Engineer: The target is the reverse transcriptase zinc-binding domain-containing protein from Coluteocarpeae.

Target sequence: MRGRLATRDRLLSWGLNVPVNCLLCNAIPESANHLLTECVFSSEIWSRLFHHQIFTLPTLIDEIVLWCYSISGNSKLNTISMLLVHATVYFLWKERNARLHSSVAKTTDAIIKEIHLLIRAKLFGLDRSLLNQTRLATSSSSSSALSQQDSFLSNWFAYFQV

Starting binder sequence: DEEEDDKEDDEEKKRFKIVREFIFFMFMIMYFADNSDPGSSEDYKEDEKQMKKLFDEFMDDIADFEIYAEKKEDEQ

Here is the predicted structure of the unmutated complex.
């Protein structure tokens, strides 16, 4: 980002030194929040990704990120939710940007499918890496019980896959 | 007791750092999207490339933190 997407240090300084409202229109932070969470398109994606009854999504986007740390005492569930939130914001930004600069538009189904594929690949890699660590630590002990009861993929299937 | 609390506090602090940077990142995304409407298609594609790099780094950081935390427990 050559001068348009400034470094984190510039953005942090801007956010710290400026009131809550945006310099350009005062409503941009609220408009961004509404576009990300109140739009029928975005709202459908959020509700389908976090469809399980244990999830109570906040309506403000900055609260969604903090909410990931307060879902439960299950750290794997919190981590999956963090990955999912990041992916959702990224794909919503990418789709909005693509619609601004081209005539191509993806459906909510297509975006959700892309997100699911990306997240499953990450969780599979996490589970494999953690299983390898356990096997090295125990040298000859069986570790299959860990993969059956409390893995990233098992939490994904229990709470996020239909 | 307190030793486990200190360890959990460090993990929680790292996760709050990620969350705070994500909020600023999202704020930046929306700001640049609004100001990039009359931009050239070349600027748009470079912005997408940089955003994907940042997104991949955030996803890797979240995943790597879980591997690191588990490794520290095993070494103890």
């Amino acid at each position: 980002m050559r001068g348009r997407l400034a470094t984190r240090d510039r953005l942090l300084s801007w956010g710290l030194n400026v009131p809550v409202n945006c310099l350009l229109c005062n409503a941009i932070p609220e408009s961004a929040n509404h576009l990300l969470t109140e739009c029928v398109f975005s709202s459908e994606i959020w509700s389908r990704l976090f469809h399980h009854q244990i999830f109570t999504l906040p309506t403000l986007i900055d609260e969604i990120v903090l909410w990931c740390y307060s879902i439960s005492g299950n750290s794997k569930l919190n981590t999956i939710s963090m990955l999912l939130v990041h992916a959702t914001v990224y794909f919503l930004w990418k789709e909005r940007n693509a619609r601004l600069h081209s005539s191509v538009a993806k459906t909510t189904d297509a975006i959700i499918k892309e997100i699911h594929l990306l997240i499953r690949a990450k969780l599979f890699g996490l589970d494999r890496s953690l299983l390898n660590q356990t096997r090295l630590a125990t040298s000859s002990s069986s570790s299959s019980a860990l993969s059956q009861q409390d893995s990233f993929l098992s939490n994904w299937f229990a709470y996020f896959q239909v | 007791d307190e030793e486990e609390d200190d360890k959990e506090d460090d993990e929680e602090k790292k996760r709050f750092k990620i969350v705070r940077e994500f909020i600023f990142f999202m704020f930046m995304i929306m700001y640049f999207a609004d100001n990039s409407d009359p931009g050239s298609s070349e600027d748009y594609k470079e912005d997408e490339k940089q955003m994907k790099k940042l997104f991949d780094e955030f996803m890797d950081d979240i995943a790597d933190f879980e591997i690191y935390a588990e490794k520290k427990e095993d070494e103890q």

Analyst: Every structure and binding outcome here comes from computation, and none is measured.

Engineer: Are F22Y, F32E, F58D and A63L together predicted to make a stronger binder or a weaker one?

Analyst: Neither; predicted binding is equivalent, so the starting design remains the baseline. On the binder's first helix, E32 gains a salt bridge to target R10. On the second, D58 hydrogen-bonds to target H86 and L63 reaches target L83, K122 and L126. But the more polar Y22 loses phenylalanine's hold on target V65 and V85, so gains and losses may cancel.

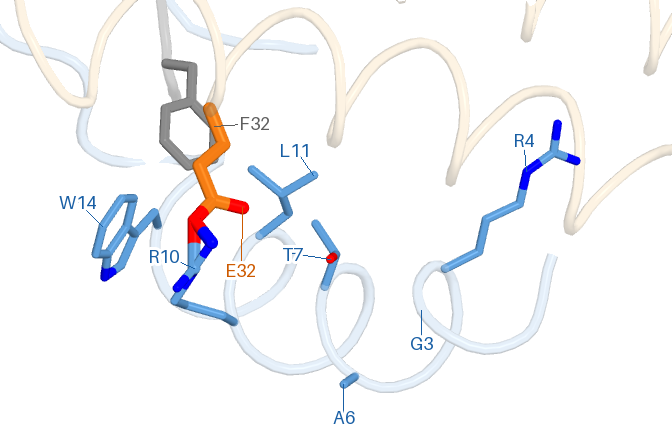
F32E near target R10 and L11, with the old side chain gray, the new one orange and target residues blue. Dashes in these pictures mark polar contacts in a single prediction; the text goes by what most predictions agree on, which may be fewer bonds.

Engineer: Would F16L with F27E be expected to raise or lower binding?

Analyst: Raise it, the predictions say, and this variant becomes the baseline. Both first-helix phenylalanines only graze the target, and neither replacement makes a steady contact. The binder resettles, bringing its I29, M30 and A33 against target L36, I61 and A32, respectively. Any benefit seems indirect.

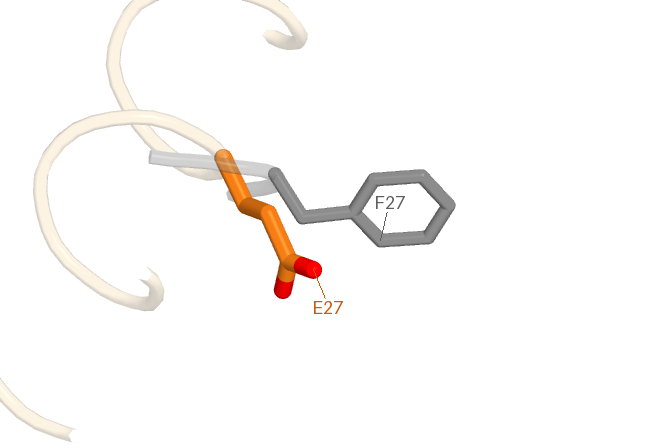
F27E, with the old binder laid onto the new pose and no target residue close enough to draw.

Engineer: What's the likely effect of Y31F, D34H and E66L?

Analyst: A predicted loss in binding, so the baseline stays. Binder L66 keeps glutamate's neighbors, target T79, L126 and F152, but cannot hydrogen-bond to T79. H34 trades a backbone bond with target A32 for one with W14, and F31 has no steady partner. No single culprit stands out.

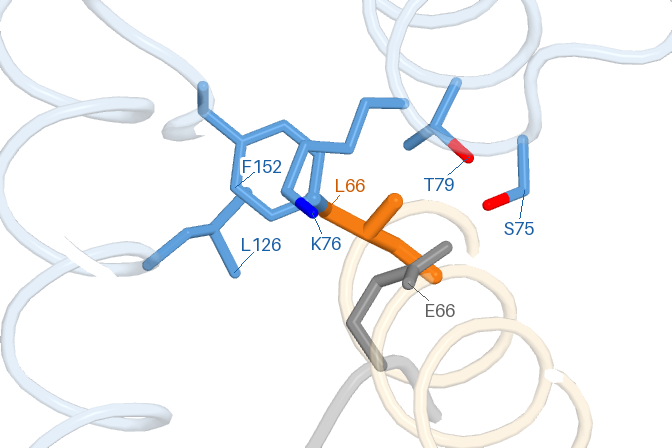
E66L among target T79, L126 and F152.

Engineer: With N35D, P38R, G39H and I67L, is the modelled complex more or less stable?

Analyst: Less stable in the model, so these are dropped. Binder L67 preserves isoleucine's contacts with target L126, S129, L130 and Q133. The other replacements, around the end of the first helix, give up faint contacts, and binder A33 and D34 let go of target A32. Disturbing that turn may be the cost.

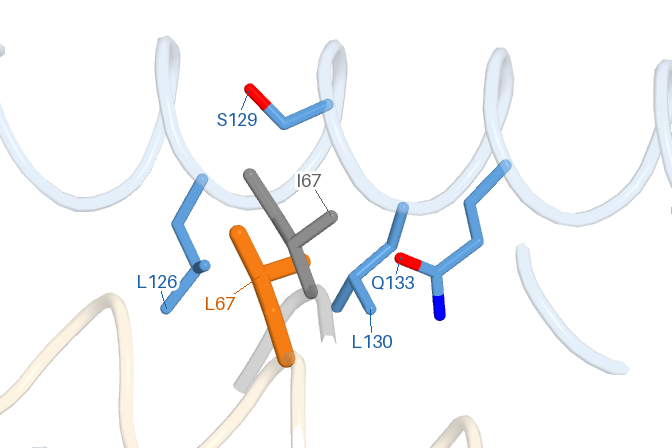
I67L beside target L126, S129, L130 and Q133.

Engineer: Is a variant with S36I and Y44Q expected to be stronger or weaker?

Analyst: It is predicted to bind equivalently, and the baseline holds. In the binder's loop, I36 exchanges serine's hydrogen bond to target R96 for nonpolar contact. On the second helix, Q44 stays against target H101 and adds hydrogen bonds to it and the N97 backbone. The trade looks even.

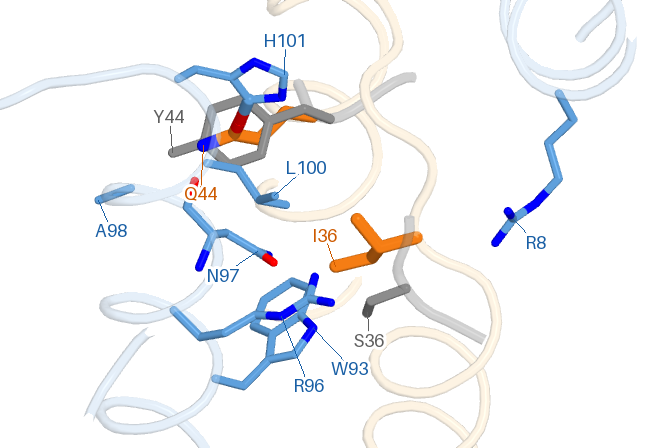
Y44Q and S36I near target R96, N97 and H101.

Engineer: Are E21Q, Y31E, D37G and S40P predicted to raise or lower binding?

Analyst: They are expected to lower it, and none is kept. Binder position 21 stays out of contact, while E31 now lies against target R4. G37 and P40 lose only glancing contacts, which explains little. Glycine's flexibility and proline's rigidity could alter the loop between the binder's helices.

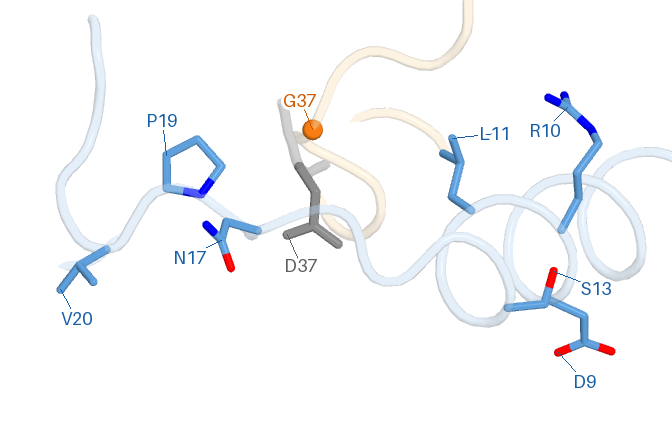
D37G near target R10, L11 and S13.

Engineer: What comes of Y31E, N35E and Q50K?

Analyst: Binding is expected to fall, so the baseline stands. Binder E35 gains a salt bridge to target R4, while E31 and K50 find no steady partner. Binder A33 and D34 again leave target A32, and the new charge pair apparently doesn't compensate.

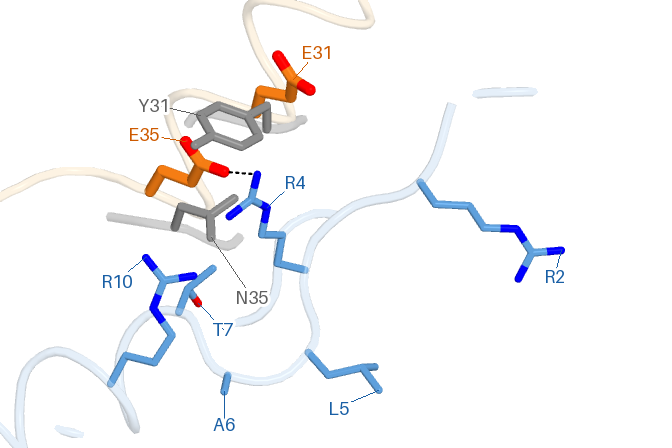
N35E and Y31E near target R4, L5 and R10.

Engineer: Would F22M, F25T and M51W make the predicted complex more or less stable?

Analyst: Far less stable, as computed, and they are set aside. Binder F25 covers target H86, V89 and Y90, and the small, polar threonine reaches none of them. M22 keeps target V65 and H86 and finds M82, but loses C68 and V85. W51 meets target W93 as methionine does. Removing both rings from the first helix plausibly hollows out the hydrophobic core of the interface.

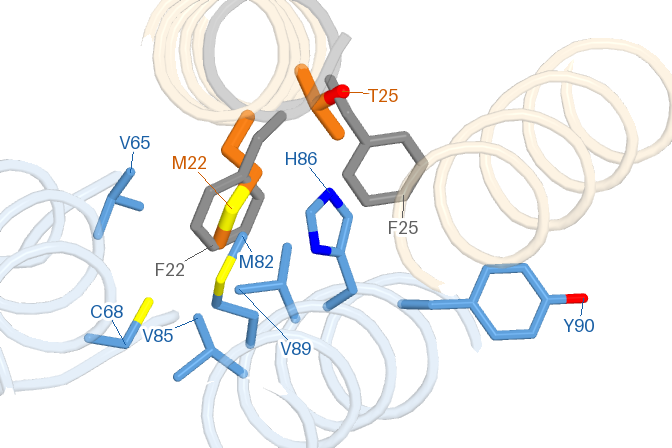
F22M and F25T facing target V65, V85, H86, V89 and Y90.

Engineer: Which describes the predicted binding of F55W with E66D, stronger or weaker?

Analyst: Neither, by prediction, so the baseline is unchanged. On the binder's second helix, W55 touches the same target residues as phenylalanine: H86, A87, Y90 and L118. The shorter D66 keeps the hydrogen bond to target T79 but loses L126. The larger ring brings no evident advantage.

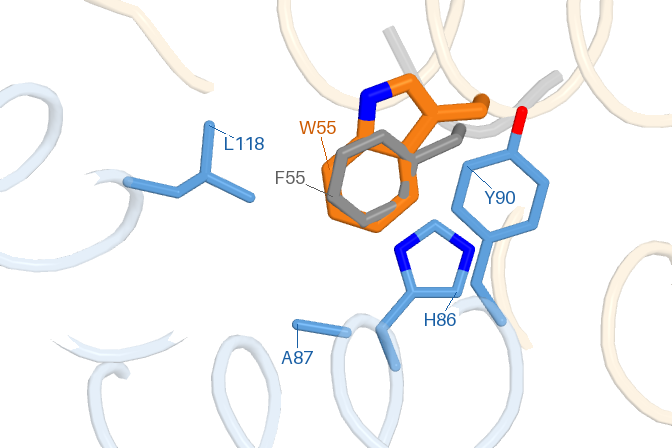
F55W against target H86, A87, Y90 and L118.

Engineer: Would V19F, A33Q and E66G be expected to raise or lower binding?

Analyst: They are predicted to raise it, giving a new baseline. Binder V19 touches only target Y69, whereas the larger F19 also spans V65 and L66, a hydrophobic patch suited to a ring. Q33 leaves target A32 and brushes S31 and R96. G66 surrenders the hydrogen bond to target T79, so that bond appears dispensable. F19 is a plausible contributor, though the binder also repositions and no replacement is isolated.

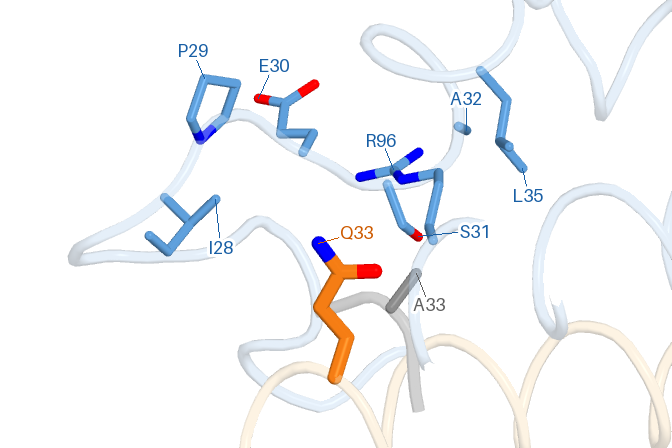
A33Q near target E30, S31, A32 and R96.

Engineer: What should I expect from F22Y, M30F and P38G?

Analyst: A modelled loss in binding, so we keep the baseline. Binder F30 gains contact with target L11 and A32, and G38 loses a faint touch on H101. Y22 retains target V65 and H86 but loses V85 and V89. Both tyrosine variants pull away from valines here, suggesting a poor fit for the hydroxyl, though other replacements may offset it in the earlier one.

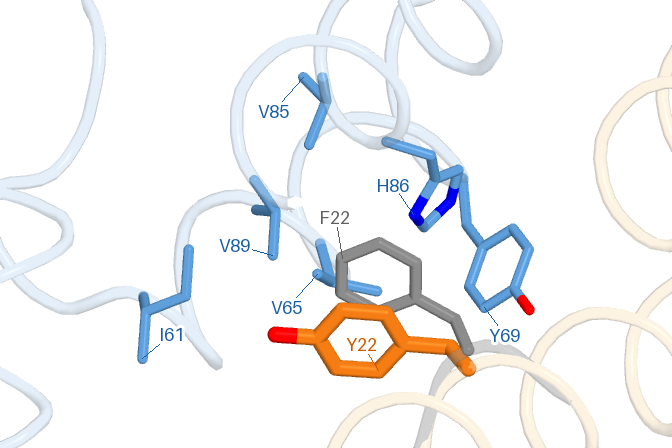
F22Y facing target V65, V85, H86 and V89.

Engineer: With Y44D, D60E and E70F, does the computed stability of the complex go up or down?

Analyst: Predicted stability goes down, and the variant is discarded. Late in the second helix, binder E70 hydrogen-bonds to target S75 and forms a salt bridge with K76. Phenylalanine can do neither, which may explain the loss. E60 preserves the salt bridge to target K122, while D44 bonds to target H101 but leaves N97.

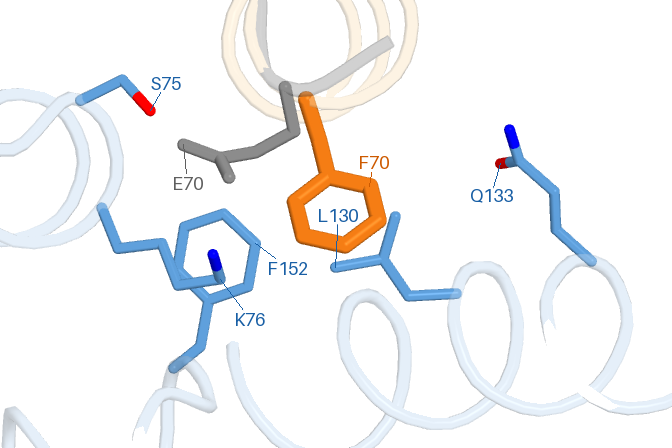
E70F near target S75, K76, L130 and F152.

Engineer: Is the binder predicted to be stronger or weaker with I18V, F19L and F22I?

Analyst: The model has it about equal, so the baseline remains. Each first-helix side chain shrinks: V18 loses target Y69, L19 loses V65, and I22 loses V85 and V89. Meanwhile binder F25, M26 and I29 pick up target H86, V65 and V89, respectively. Neighbors seem able to compensate when the face stays hydrophobic.

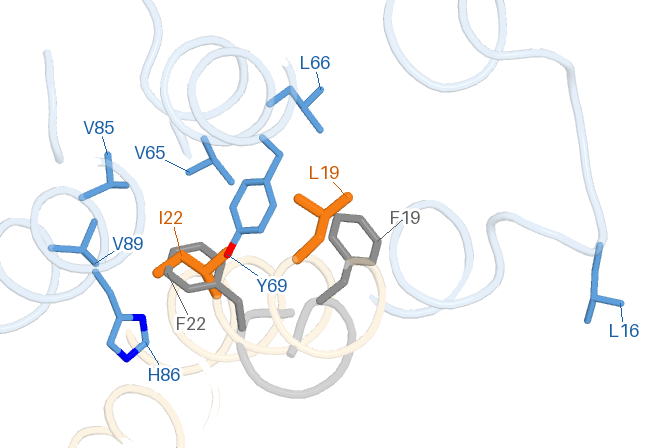
F22I and F19L near target V65, L66, Y69 and H86.

Engineer: Are I18F, E48P and K71M expected to raise or lower binding?

Analyst: Lower it sharply, by prediction, and none goes forward. In the baseline, binder I18 meets target Y69, E48 rests against W93, and K71 grazes Q133. The variant has no reliable placement on the target, so its contacts can't be read. Proline lacks the backbone hydrogen a helix needs, making P48 in the second helix a suspect.

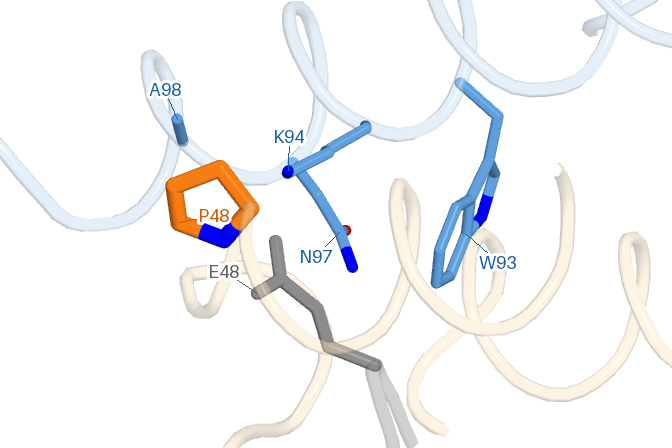
E48P near target W93, K94 and N97, with the variant laid onto the earlier design's pose.

Engineer: What's the likely effect of R15M, M26I, F55L and E73K?

Analyst: A computed gain in binding, and this becomes the baseline. Binder M15 trades arginine's bond to the target Y69 backbone for nonpolar contact with Y69 and M82. L55 exchanges target L118 for H86, and I26 keeps V89 while binder F22 takes over target I61. K73 sits near target K76, an unfavorable pairing of like charges. A better hydrophobic fit may outweigh that.

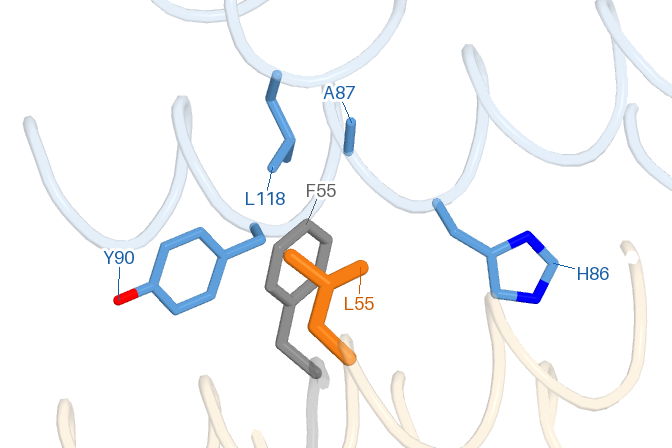
F55L among target H86, A87, Y90 and L118.

Engineer: Is the modelled complex more or less stable with Q33N, Y44F, M59Y and E70R?

Analyst: Less stable, the model expects, so the baseline holds. Binder N33 swaps a hydrogen bond to target E30 for bonds to W93 and R96, F44 adds target L100, and Y59 bonds to the target L83 backbone. But R70 loses all of glutamate's contacts, including target S75 and K76. As with E70F, removing the acid is a plausible cause.

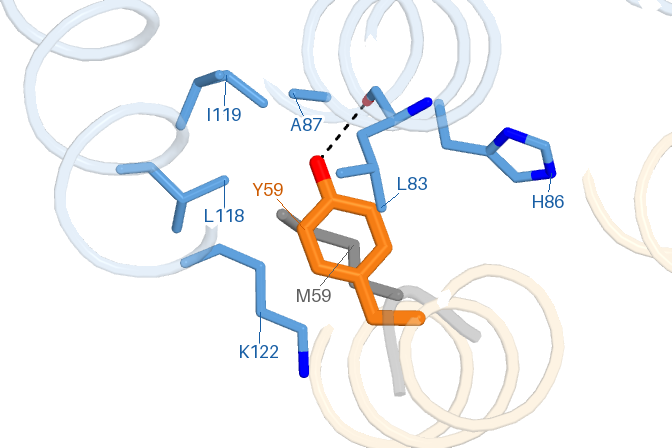
M59Y near target L83, L118, I119 and K122.

Engineer: Are F25N, D60M and K71S expected to give a stronger or weaker binder?

Analyst: A weaker one in the prediction, and they are left out. Binder N25 loses target V89 and Y90, M60 loses the salt bridge to K122, and S71 loses the hydrogen bond to Q133. The first helix also slips, taking binder F22 off target I61 and V65. Any of these could matter, though the result echoes F25T.

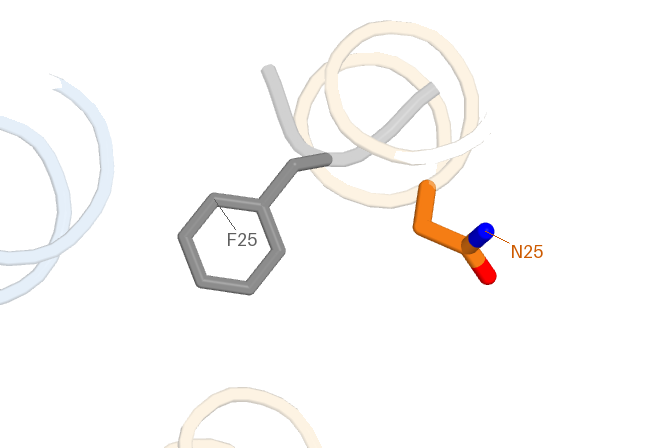
F25N, with the old binder laid onto the new pose and no target residue near enough to show.

Engineer: Are M15V, N35E and L55F predicted to raise or lower binding?

Analyst: They are predicted to lower it, so the baseline stays. The shorter V15 keeps target Y69 but misses M82, and E35, like asparagine, has no steady partner. Restored binder F55 regains target L118, yet neighboring M59 loses L118 and K122. The ring may crowd its neighbor in this setting.

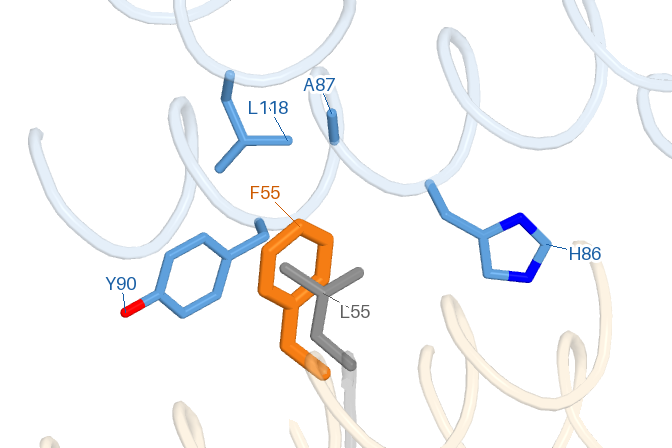
L55F beside target H86, A87, Y90 and L118.

Engineer: Which design is best overall?

Analyst: The one carrying F16L and F27E, then V19F, A33Q and E66G, then R15M, M26I, F55L and E73K. It is predicted to bind far better than the start, with a confidently modelled interface.

Final sequence: DEEEDDKEDDEEKKMLKIFREFIFFIEMIMYFQDNSDPGSSEDYKEDEKQMKKLLDEFMDDIADFGIYAEKKKDEQ

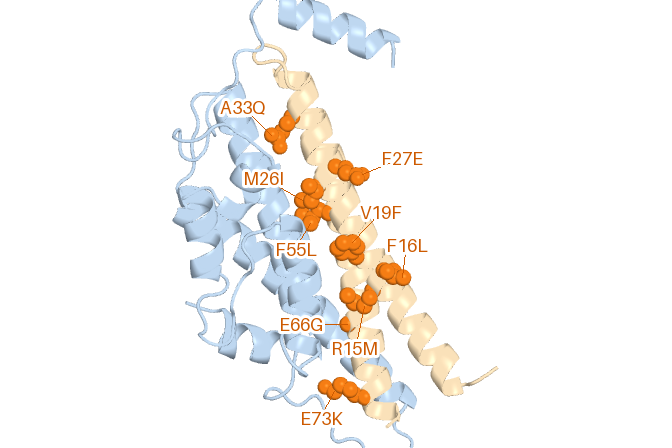
The whole final complex, with the target pale blue, the binder pale orange and side chains that differ from the start as orange spheres.

Engineer: What does this target want from a binder?

Analyst: The predictions favor two intact helices with a shared hydrophobic face. On the first, binder M15 reaches target Y69 and M82, F19 meets L66, F22 spans I61, V65, V85, H86 and V89, and F25 covers V89 and Y90. Smaller hydrophobic side chains seem tolerable at 19 and 22. On the second, binder M51, L55, M59, I62 and I67 supply nonpolar contact along target W93, Y90, H86, L83 and L126.

They also favor acids at binder 60 and 70, facing target K122 and K76, with the stronger case at 70. They lean against small polar residues at 25, proline within a helix, and acids at binder 31 and 35, despite the nearby target R4. These are inferences from grouped replacements, and an added hydrogen bond or salt bridge often brings no predicted gain.